A surface that mixes charges, small polar groups and exposed backbone is hard to bind, because every group that gives up water needs a suitable partner in return. This site on the Shewanella response regulator SirA poses that problem for an antibody Fv. Every structure and binding outcome described here is computed, not measured.

Target sequence: MTFIDLTAYRCPLALVKLKLALKGLDDMERAQISLADAGSRRDVPRFLTKAQYQIQELRNDEQMLVLAVVKTANA

Starting design: VH: QVQLVQSGAEVKKPGASVKVSCKAFGYTLTSYNIHWVRQAPGQGLEWVGWIRRYYSETRYAQKFQGRVTMTRDTSISTAYMELSRLRSDDTAVYYCARQPPWFSDGLDSWGQGTMVTVSS VL: DIQMTQSPSSVSASVGDRVTIACQASQYIFRNLNWYQQRPGKAPQLLIYKASRLQSGVPSRFSGSGSGTDFTLTINSLQPEDFATYYCQQTDSEVSTFGGGTKLEIK

Here is the predicted structure of the unmutated complex.
Amino acid sequence: MTFIDLTAYRCPLALVKLKLALKGLDDMERAQISLADAGSRRDVPRFLTKAQYQIQELRNDEQMLVLAVVKTANA
Amino acid sequence: QVQLVQSGAEVKKPGASVKVSCKAFGYTLTSYNIHWVRQAPGQGLEWVGWIRRYYSETRYAQKFQGRVTMTRDTSISTAYMELSRLRSDDTAVYYCARQPPWFSDGLDSWGQGTMVTVSS
Amino acid sequence: DIQMTQSPSSVSASVGDRVTIACQASQYIFRNLNWYQQRPGKAPQLLIYKASRLQSGVPSRFSGSGSGTDFTLTINSLQPEDFATYYCQQTDSEVSTFGGGTKLEIK
């Protein structure tokens, strides 16, 4: 599993870094994405859904959003 | 330049506690996760745990659960590891090391190590 | 915990030799594996991350390969400074683990 910590970034930079990290994943590899910025917490799940990633929400509180994703053949 | 400077060697009796410090230079302490790794004399590396850069979340190896606490004081750019109820087999060099943001999960900068000796 | 098995535990070699060191994970870890060098009396130094990516400042004679459970560190044309102990580390779990180490000694 790859850990993608984006809590230091805002969009659009957070999305750019996310896309680079996801490109490095093997097919069916799991990744865990950590987000703190309100814009990133809105825009990253939208991007992942549109790109057809399977998403599981592991944490969602005032401090942090943590998503588990699986890289699929369609992603 | 990035540097992690650790506190000096310690000699402890069984049952005591030790608190090792790790001061960060050349970067912002809260920008990186801090890991602690120990090495008993003549032995390999053993991962102890980490403190996450954000919100001070911690994770420990199972064998240290309940005996180790990792903290930091950002006002003095210093991370800490405290190990309690010391035993003779806790004798080791204790390293702090930083994990860079997400691009690499490798420990790219290490402290010089702190020898902790536990003896009667 | 994921167990990491290194082999051999030690190897003797000469300057100029090519050496390979193996690391095997107890479960599938994709490419979530790092390699470290530790010279006597020194802290470890990162060589390779994500199984095959060379850390900045590390000589190109070092290379890593493998995925899944079986990984290899290769050192081409050994230099005097390469005589050290080498460790692998898995990062697939939030609870990380190291291999037992491989000591590379001068013949």

Binder residues carry H: for the heavy chain or L: for the light chain, and target residues have no prefix. Numbering is sequential along each chain.

Initially, the heavy chain meets D5, T7, Y9, K17, R59, Q63 and M64, while the light chain covers T2 and the stretch from G24 to E29. Each variant is made from the working design, the best one so far.

## Variant 1: H:55 and H:103

If the binder takes Y to S at position H:55 and F to W at position H:103, its complex is predicted to form less readily. H:Y55 lies against Q63 and M64 and hydrogen-bonds to the Q63 backbone, while H:F103 only grazes L20. The variant cannot be placed reliably on the target, and this pair alone cannot show which substitution is responsible.

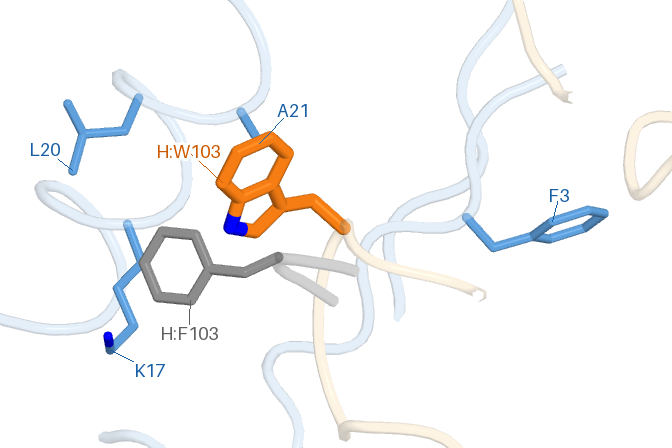
F to W at position H:103, overlaid on the earlier pose, with the old side chain gray, the new one orange and target residues F3, K17, L20 and A21 blue. Only one of the repeated predictions is pictured each time, with dashes for its possible hydrogen bonds; the text follows the consensus of the predictions, so the two can differ.

## Variant 2: H:55

With Y to S at position H:55 alone, the binder is expected to hold the target less firmly. Again no dependable pose emerges. Serine keeps a hydroxyl but is probably too short to replace the ring against Q63 and M64, so tyrosine stays.

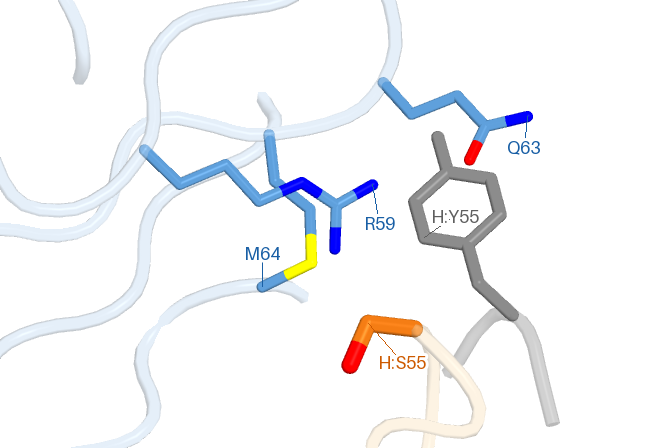
Y to S at position H:55, beside target residues R59, Q63 and M64.

## Variant 3: H:55 and L:31

Combining Y to N at position H:55 with R to M at position L:31 probably impairs binding, according to the prediction. The pair removes both the ring and the arginine that pairs with D26 and hydrogen-bonds to the G24 backbone. Either loss could matter, but the new pose is too uncertain to read. The starting design stands.

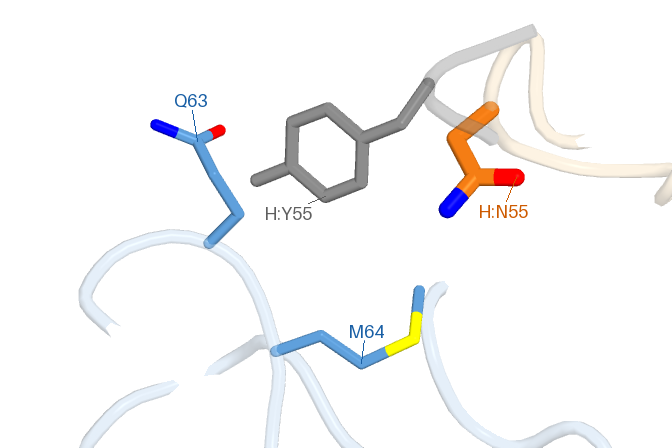
Y to N at position H:55, near target residues Q63 and M64.

## Variant 4: H:53

On this prediction, R to H at position H:53 would make binding stronger. Arginine forms a salt bridge with D5 and a hydrogen bond to T7, whereas histidine has no consistent partner at this stage. L:R31 also loses its bond to G24, and L:D92 comes near the similarly charged E29. These contacts do not explain the gain. The variant becomes the working design.

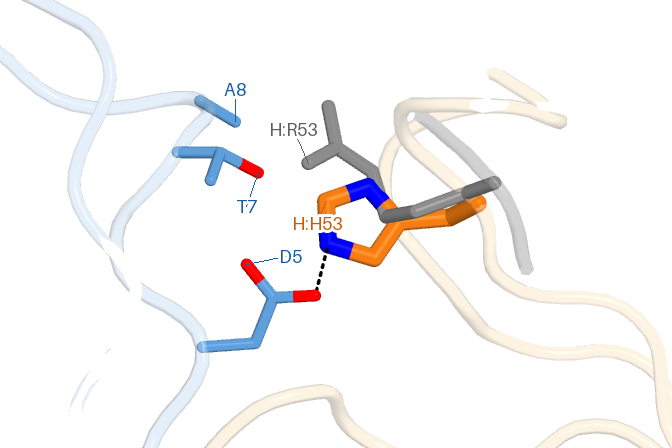
R to H at position H:53, with target residues D5, T7 and A8.

## Variant 5: L:30

After F to Q at position L:30, the complex is predicted to form about as readily. Phenylalanine rests on D26, M28 and E29. Glutamine lies along E29 and R30, hydrogen-bonding to T2 and the R30 backbone. Other contacts appear, but the bonds from L:N32 to E29 and L:K50 to T2 vanish, suggesting an even trade. The substitution is not adopted here.

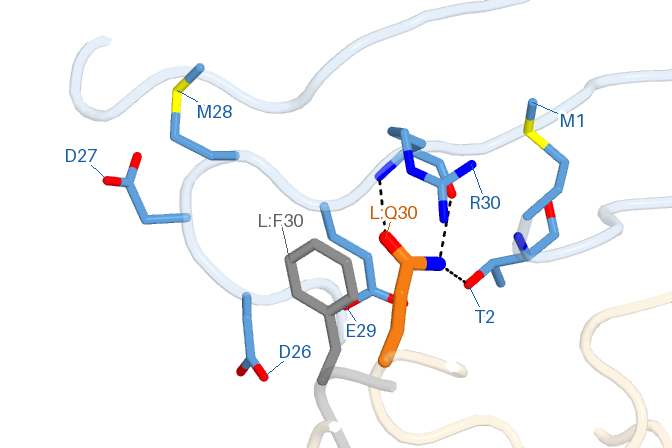
F to Q at position L:30, among target residues T2, D26, M28, E29 and R30.

## Variant 6: H:53 and L:92

With H to R at position H:53 and D to Y at position L:92, the modelled binder holds the target far less firmly. The first substitution undoes the earlier gain. The second removes a charge near E29, but puts a bulky ring where aspartate bonds to the M1 backbone. No trustworthy pose is available to show what the ring does, and both are dropped.

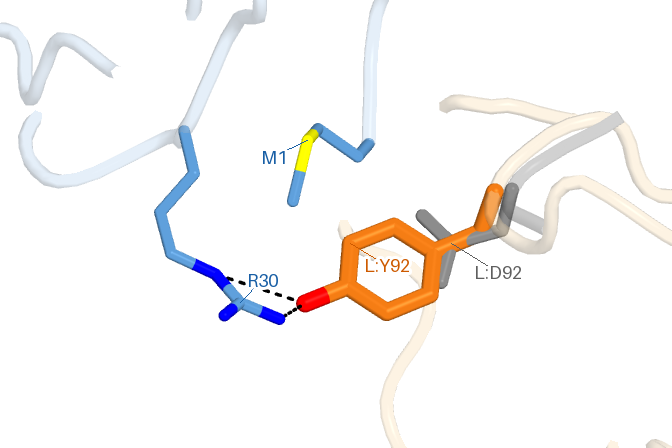
D to Y at position L:92, near target residues M1 and R30.

## Variant 7: H:105 and L:30

Together, D to P at position H:105 and F to Q at position L:30 are predicted to improve binding. Glutamine again bonds to T2 and the R30 backbone, and L:K50 gains a salt bridge with E29. Neither residue at H:105 keeps contact with the target.

Since glutamine alone is neutral, proline appears to contribute, by itself or in combination. It might stiffen the CDR-H3 loop or remove an unhelpful charge. Both enter the working design.

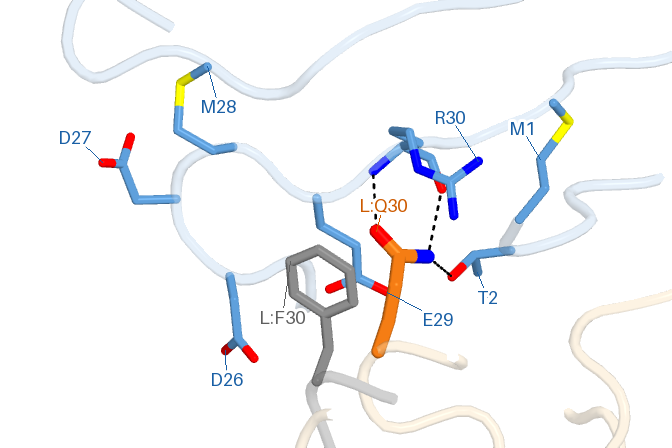
F to Q at position L:30, facing target residues M1, T2 and D26 through R30.

## Variant 8: H:52

On this prediction, R to L at position H:52 would make binding weaker. Arginine both touches M64 and forms a salt bridge with D5, while leucine preserves only the M64 contact. Although H:Y55 regains its bond to the Q63 backbone, the lost charge pairing seems to matter more. Arginine is retained.

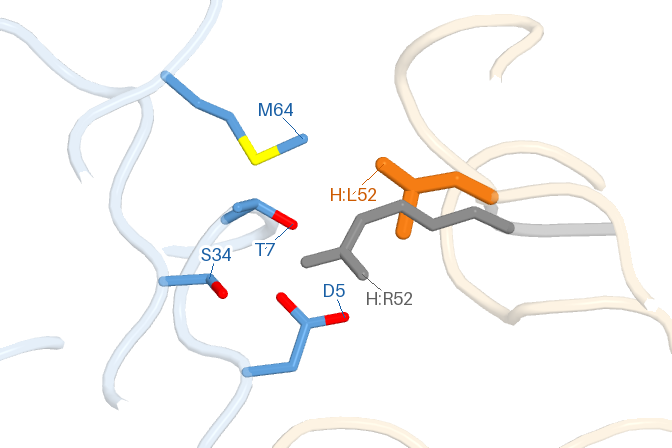
R to L at position H:52, with target residues D5, T7, S34 and M64.

## Variant 9: H:55 and L:53

Given Y to H at position H:55 and R to I at position L:53, the complex is expected to form about as readily. Histidine stays against Q63 but gives up tyrosine's M64 contact and its current hydrogen bond to R59. Isoleucine loses the bond from L:R53 to the G24 backbone, which L:R31 now takes over.

Set beside serine and asparagine, histidine suggests that an aromatic ring is the useful feature at H:55. The working design is unchanged.

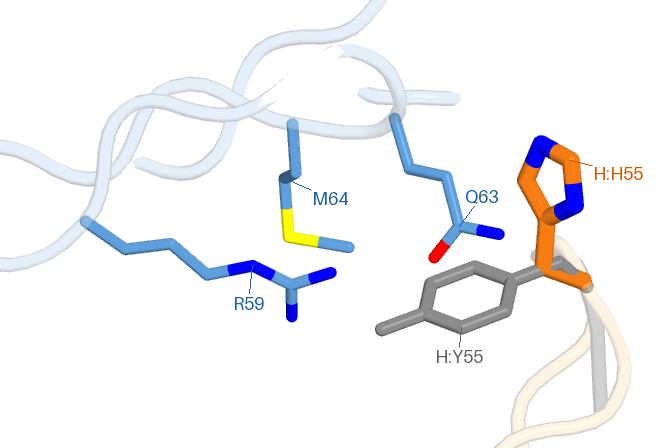
Y to H at position H:55, beside target residues R59, Q63 and M64.

## Variant 10: H:101

With P to E at position H:101, the binder is predicted to grip less firmly. Proline sits against D5, and their backbones share a hydrogen bond. Glutamate instead bonds to Y9 and pairs with K17, while H:Y54 loses contact with T7 and A36. The new salt bridge may not repay that lost packing and the cost of stripping water from a charge. Proline stays.

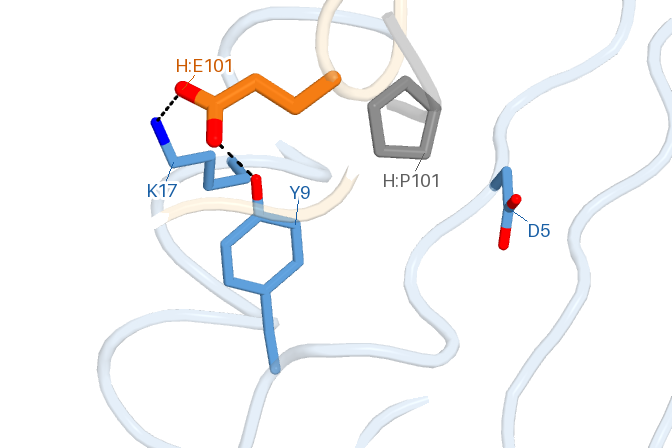
P to E at position H:101, among target residues D5, Y9 and K17.

## Variant 11: H:103 and L:50

Pairing F to P at position H:103 with K to R at position L:50 probably improves binding, as modelled. Proline gives up phenylalanine's contact with A21, and arginine keeps the salt bridge with E29. H:W102 now settles against I4 and A21, while H:P101 trades D5 for Y9.

A reshaped loop may seat the tryptophan better, or arginine may suit E29 better, but no variant separates the two. Both are carried forward.

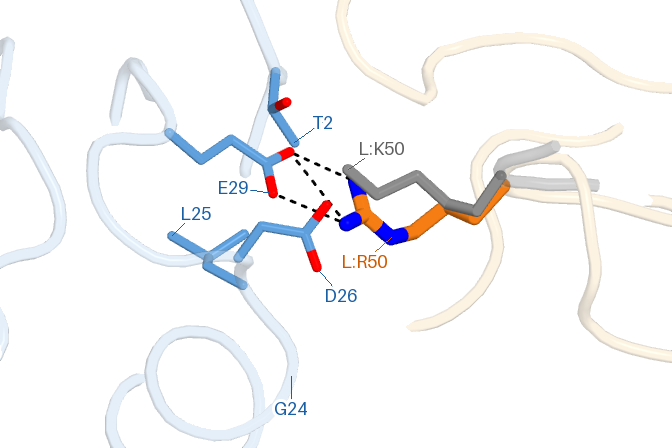
K to R at position L:50, near target residues T2, G24, D26 and E29.

## Variant 12: H:101

On this prediction, P to A at position H:101 would leave binding about the same. Proline touches A8 and Y9, and alanine keeps only Y9. H:Y55 regains M64 as H:H53 loses its packing against T7. A small nonpolar side chain seems sufficient here, though the working design keeps proline.

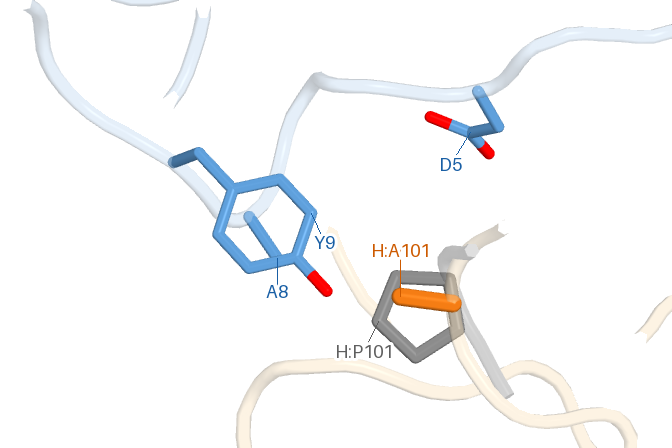
P to A at position H:101, with target residues D5, A8 and Y9.

## Variant 13: H:52 and L:32

If the binder takes R to Y at position H:52 and N to M at position L:32, the complex is predicted to form far less readily. Tyrosine cannot supply arginine's salt bridge with D5, and methionine is poorly suited to replace asparagine's hydrogen bond to T2. Losing both is a plausible cause, but the new arrangement is unresolved. Neither is kept.

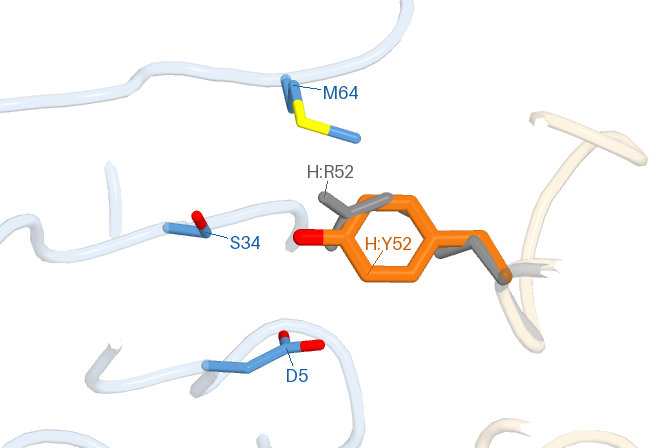
R to Y at position H:52, overlaid on the earlier pose beside target residues D5, S34 and M64.

## Variant 14: L:30 and L:31

With Q to Y at position L:30 and R to H at position L:31, the binder is expected to hold the target much less firmly. Tyrosine leans on D26 and E29 without glutamine's bonds to T2 and R30. Histidine merely brushes D26, where arginine makes a salt bridge, and the bridge from L:R50 to E29 also disappears. Disruption of this polar network likely explains the drop, and the pair is discarded.

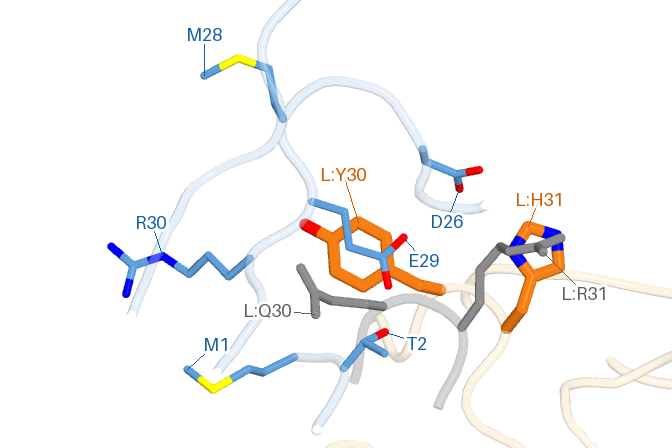
Q to Y at position L:30 and R to H at position L:31, facing target residues T2, D26, E29 and R30.

## Variant 15: H:101 and L:30

Together, P to K at position H:101 and Q to N at position L:30 are predicted to impair binding severely. Lysine keeps the contact with Y9 but loses A8. Asparagine, one methylene shorter than glutamine, touches E29 but misses T2 and R30, and L:D92 loses its backbone-to-backbone bond with M1. Shorter reach, a long charged residue in the loop, or both may be responsible. The working design stands.

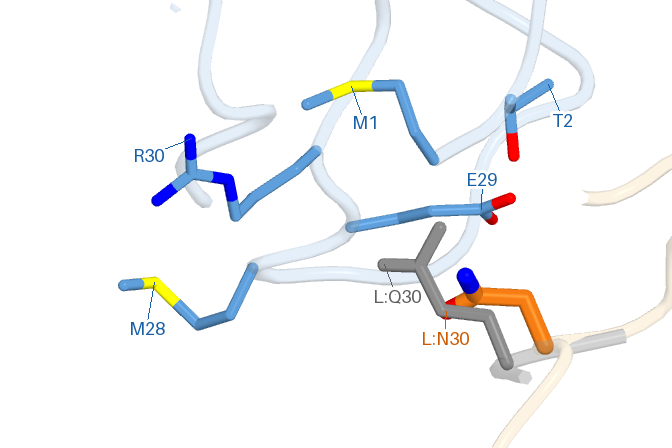
Q to N at position L:30, near target residues M1, T2, E29 and R30.

## Variant 16: H:101 and L:32

On this prediction, P to N at position H:101 with N to Y at position L:32 would make binding far weaker. H:101 moves its contacts from A8 and Y9 to D5, while L:32 leaves T2 for M1, E29 and the R30 backbone. The binder shifts, parting H:R52 from M64 and H:H53 from T7. The larger ring may force this movement, although the two effects cannot be separated. Neither substitution is adopted.

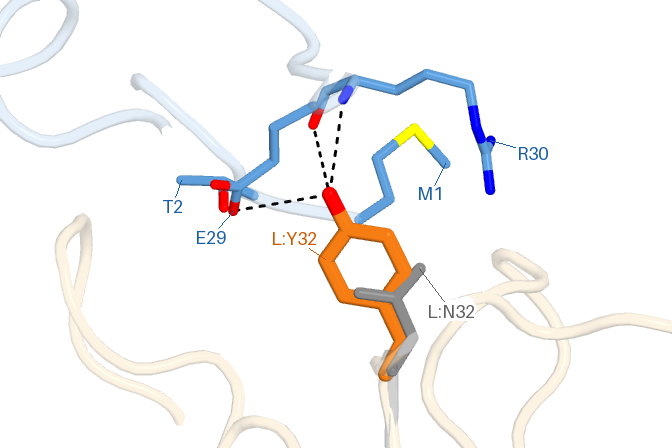
N to Y at position L:32, with the old binder overlaid on the new pose near target residues M1, T2, E29 and R30.

## What the target favors

The best design is variant 11, predicted to bind far better than the start. It carries R to H at position H:53, F to P at position H:103, D to P at position H:105, F to Q at position L:30 and K to R at position L:50, and its interface is modelled with confidence.

Final design: VH: QVQLVQSGAEVKKPGASVKVSCKAFGYTLTSYNIHWVRQAPGQGLEWVGWIRHYYSETRYAQKFQGRVTMTRDTSISTAYMELSRLRSDDTAVYYCARQPPWPSPGLDSWGQGTMVTVSS VL: DIQMTQSPSSVSASVGDRVTIACQASQYIQRNLNWYQQRPGKAPQLLIYRASRLQSGVPSRFSGSGSGTDFTLTINSLQPEDFATYYCQQTDSEVSTFGGGTKLEIK

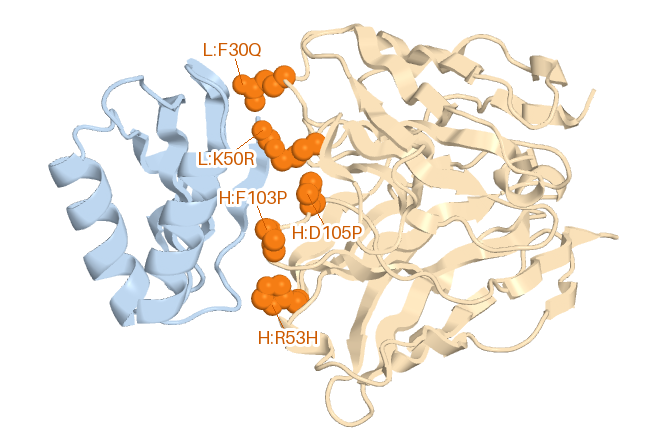
The whole final complex, with the target pale blue, the binder pale orange and side chains that differ from the start as orange spheres.

The predictions favor matched charges across this site: arginines at H:52, L:31 and L:50 meet D5, D26 and E29, respectively. Only H:52 is tested alone, and the pairing of H:E57 with R59 is never varied. At the target's N-terminus, the favored arrangement is polar, with the amides of L:Q30 and L:N32 bonding to T2, and L:D92 holding the M1 backbone.

Rings provide much of the heavy chain's packing. Histidine is preferred to arginine at H:53, where it ends up bonded to T7, and an aromatic residue appears to suit H:55 against Q63. H:Y54 rests on T7 and A36, and H:W102 on I4 and A21, though neither is varied. Around that tryptophan, the predictions favor proline or alanine at H:101, with prolines at H:103 and H:105 each supported as part of a pair.

They argue against removing the charge at H:52, shrinking H:55 to a small polar residue, or placing glutamate at H:101. Paired substitutions also caution against shortening L:Q30 or putting bulky replacements at L:30, L:32 or L:92. Every large predicted loss involves a change to the light chain's polar contacts with M1 and T2.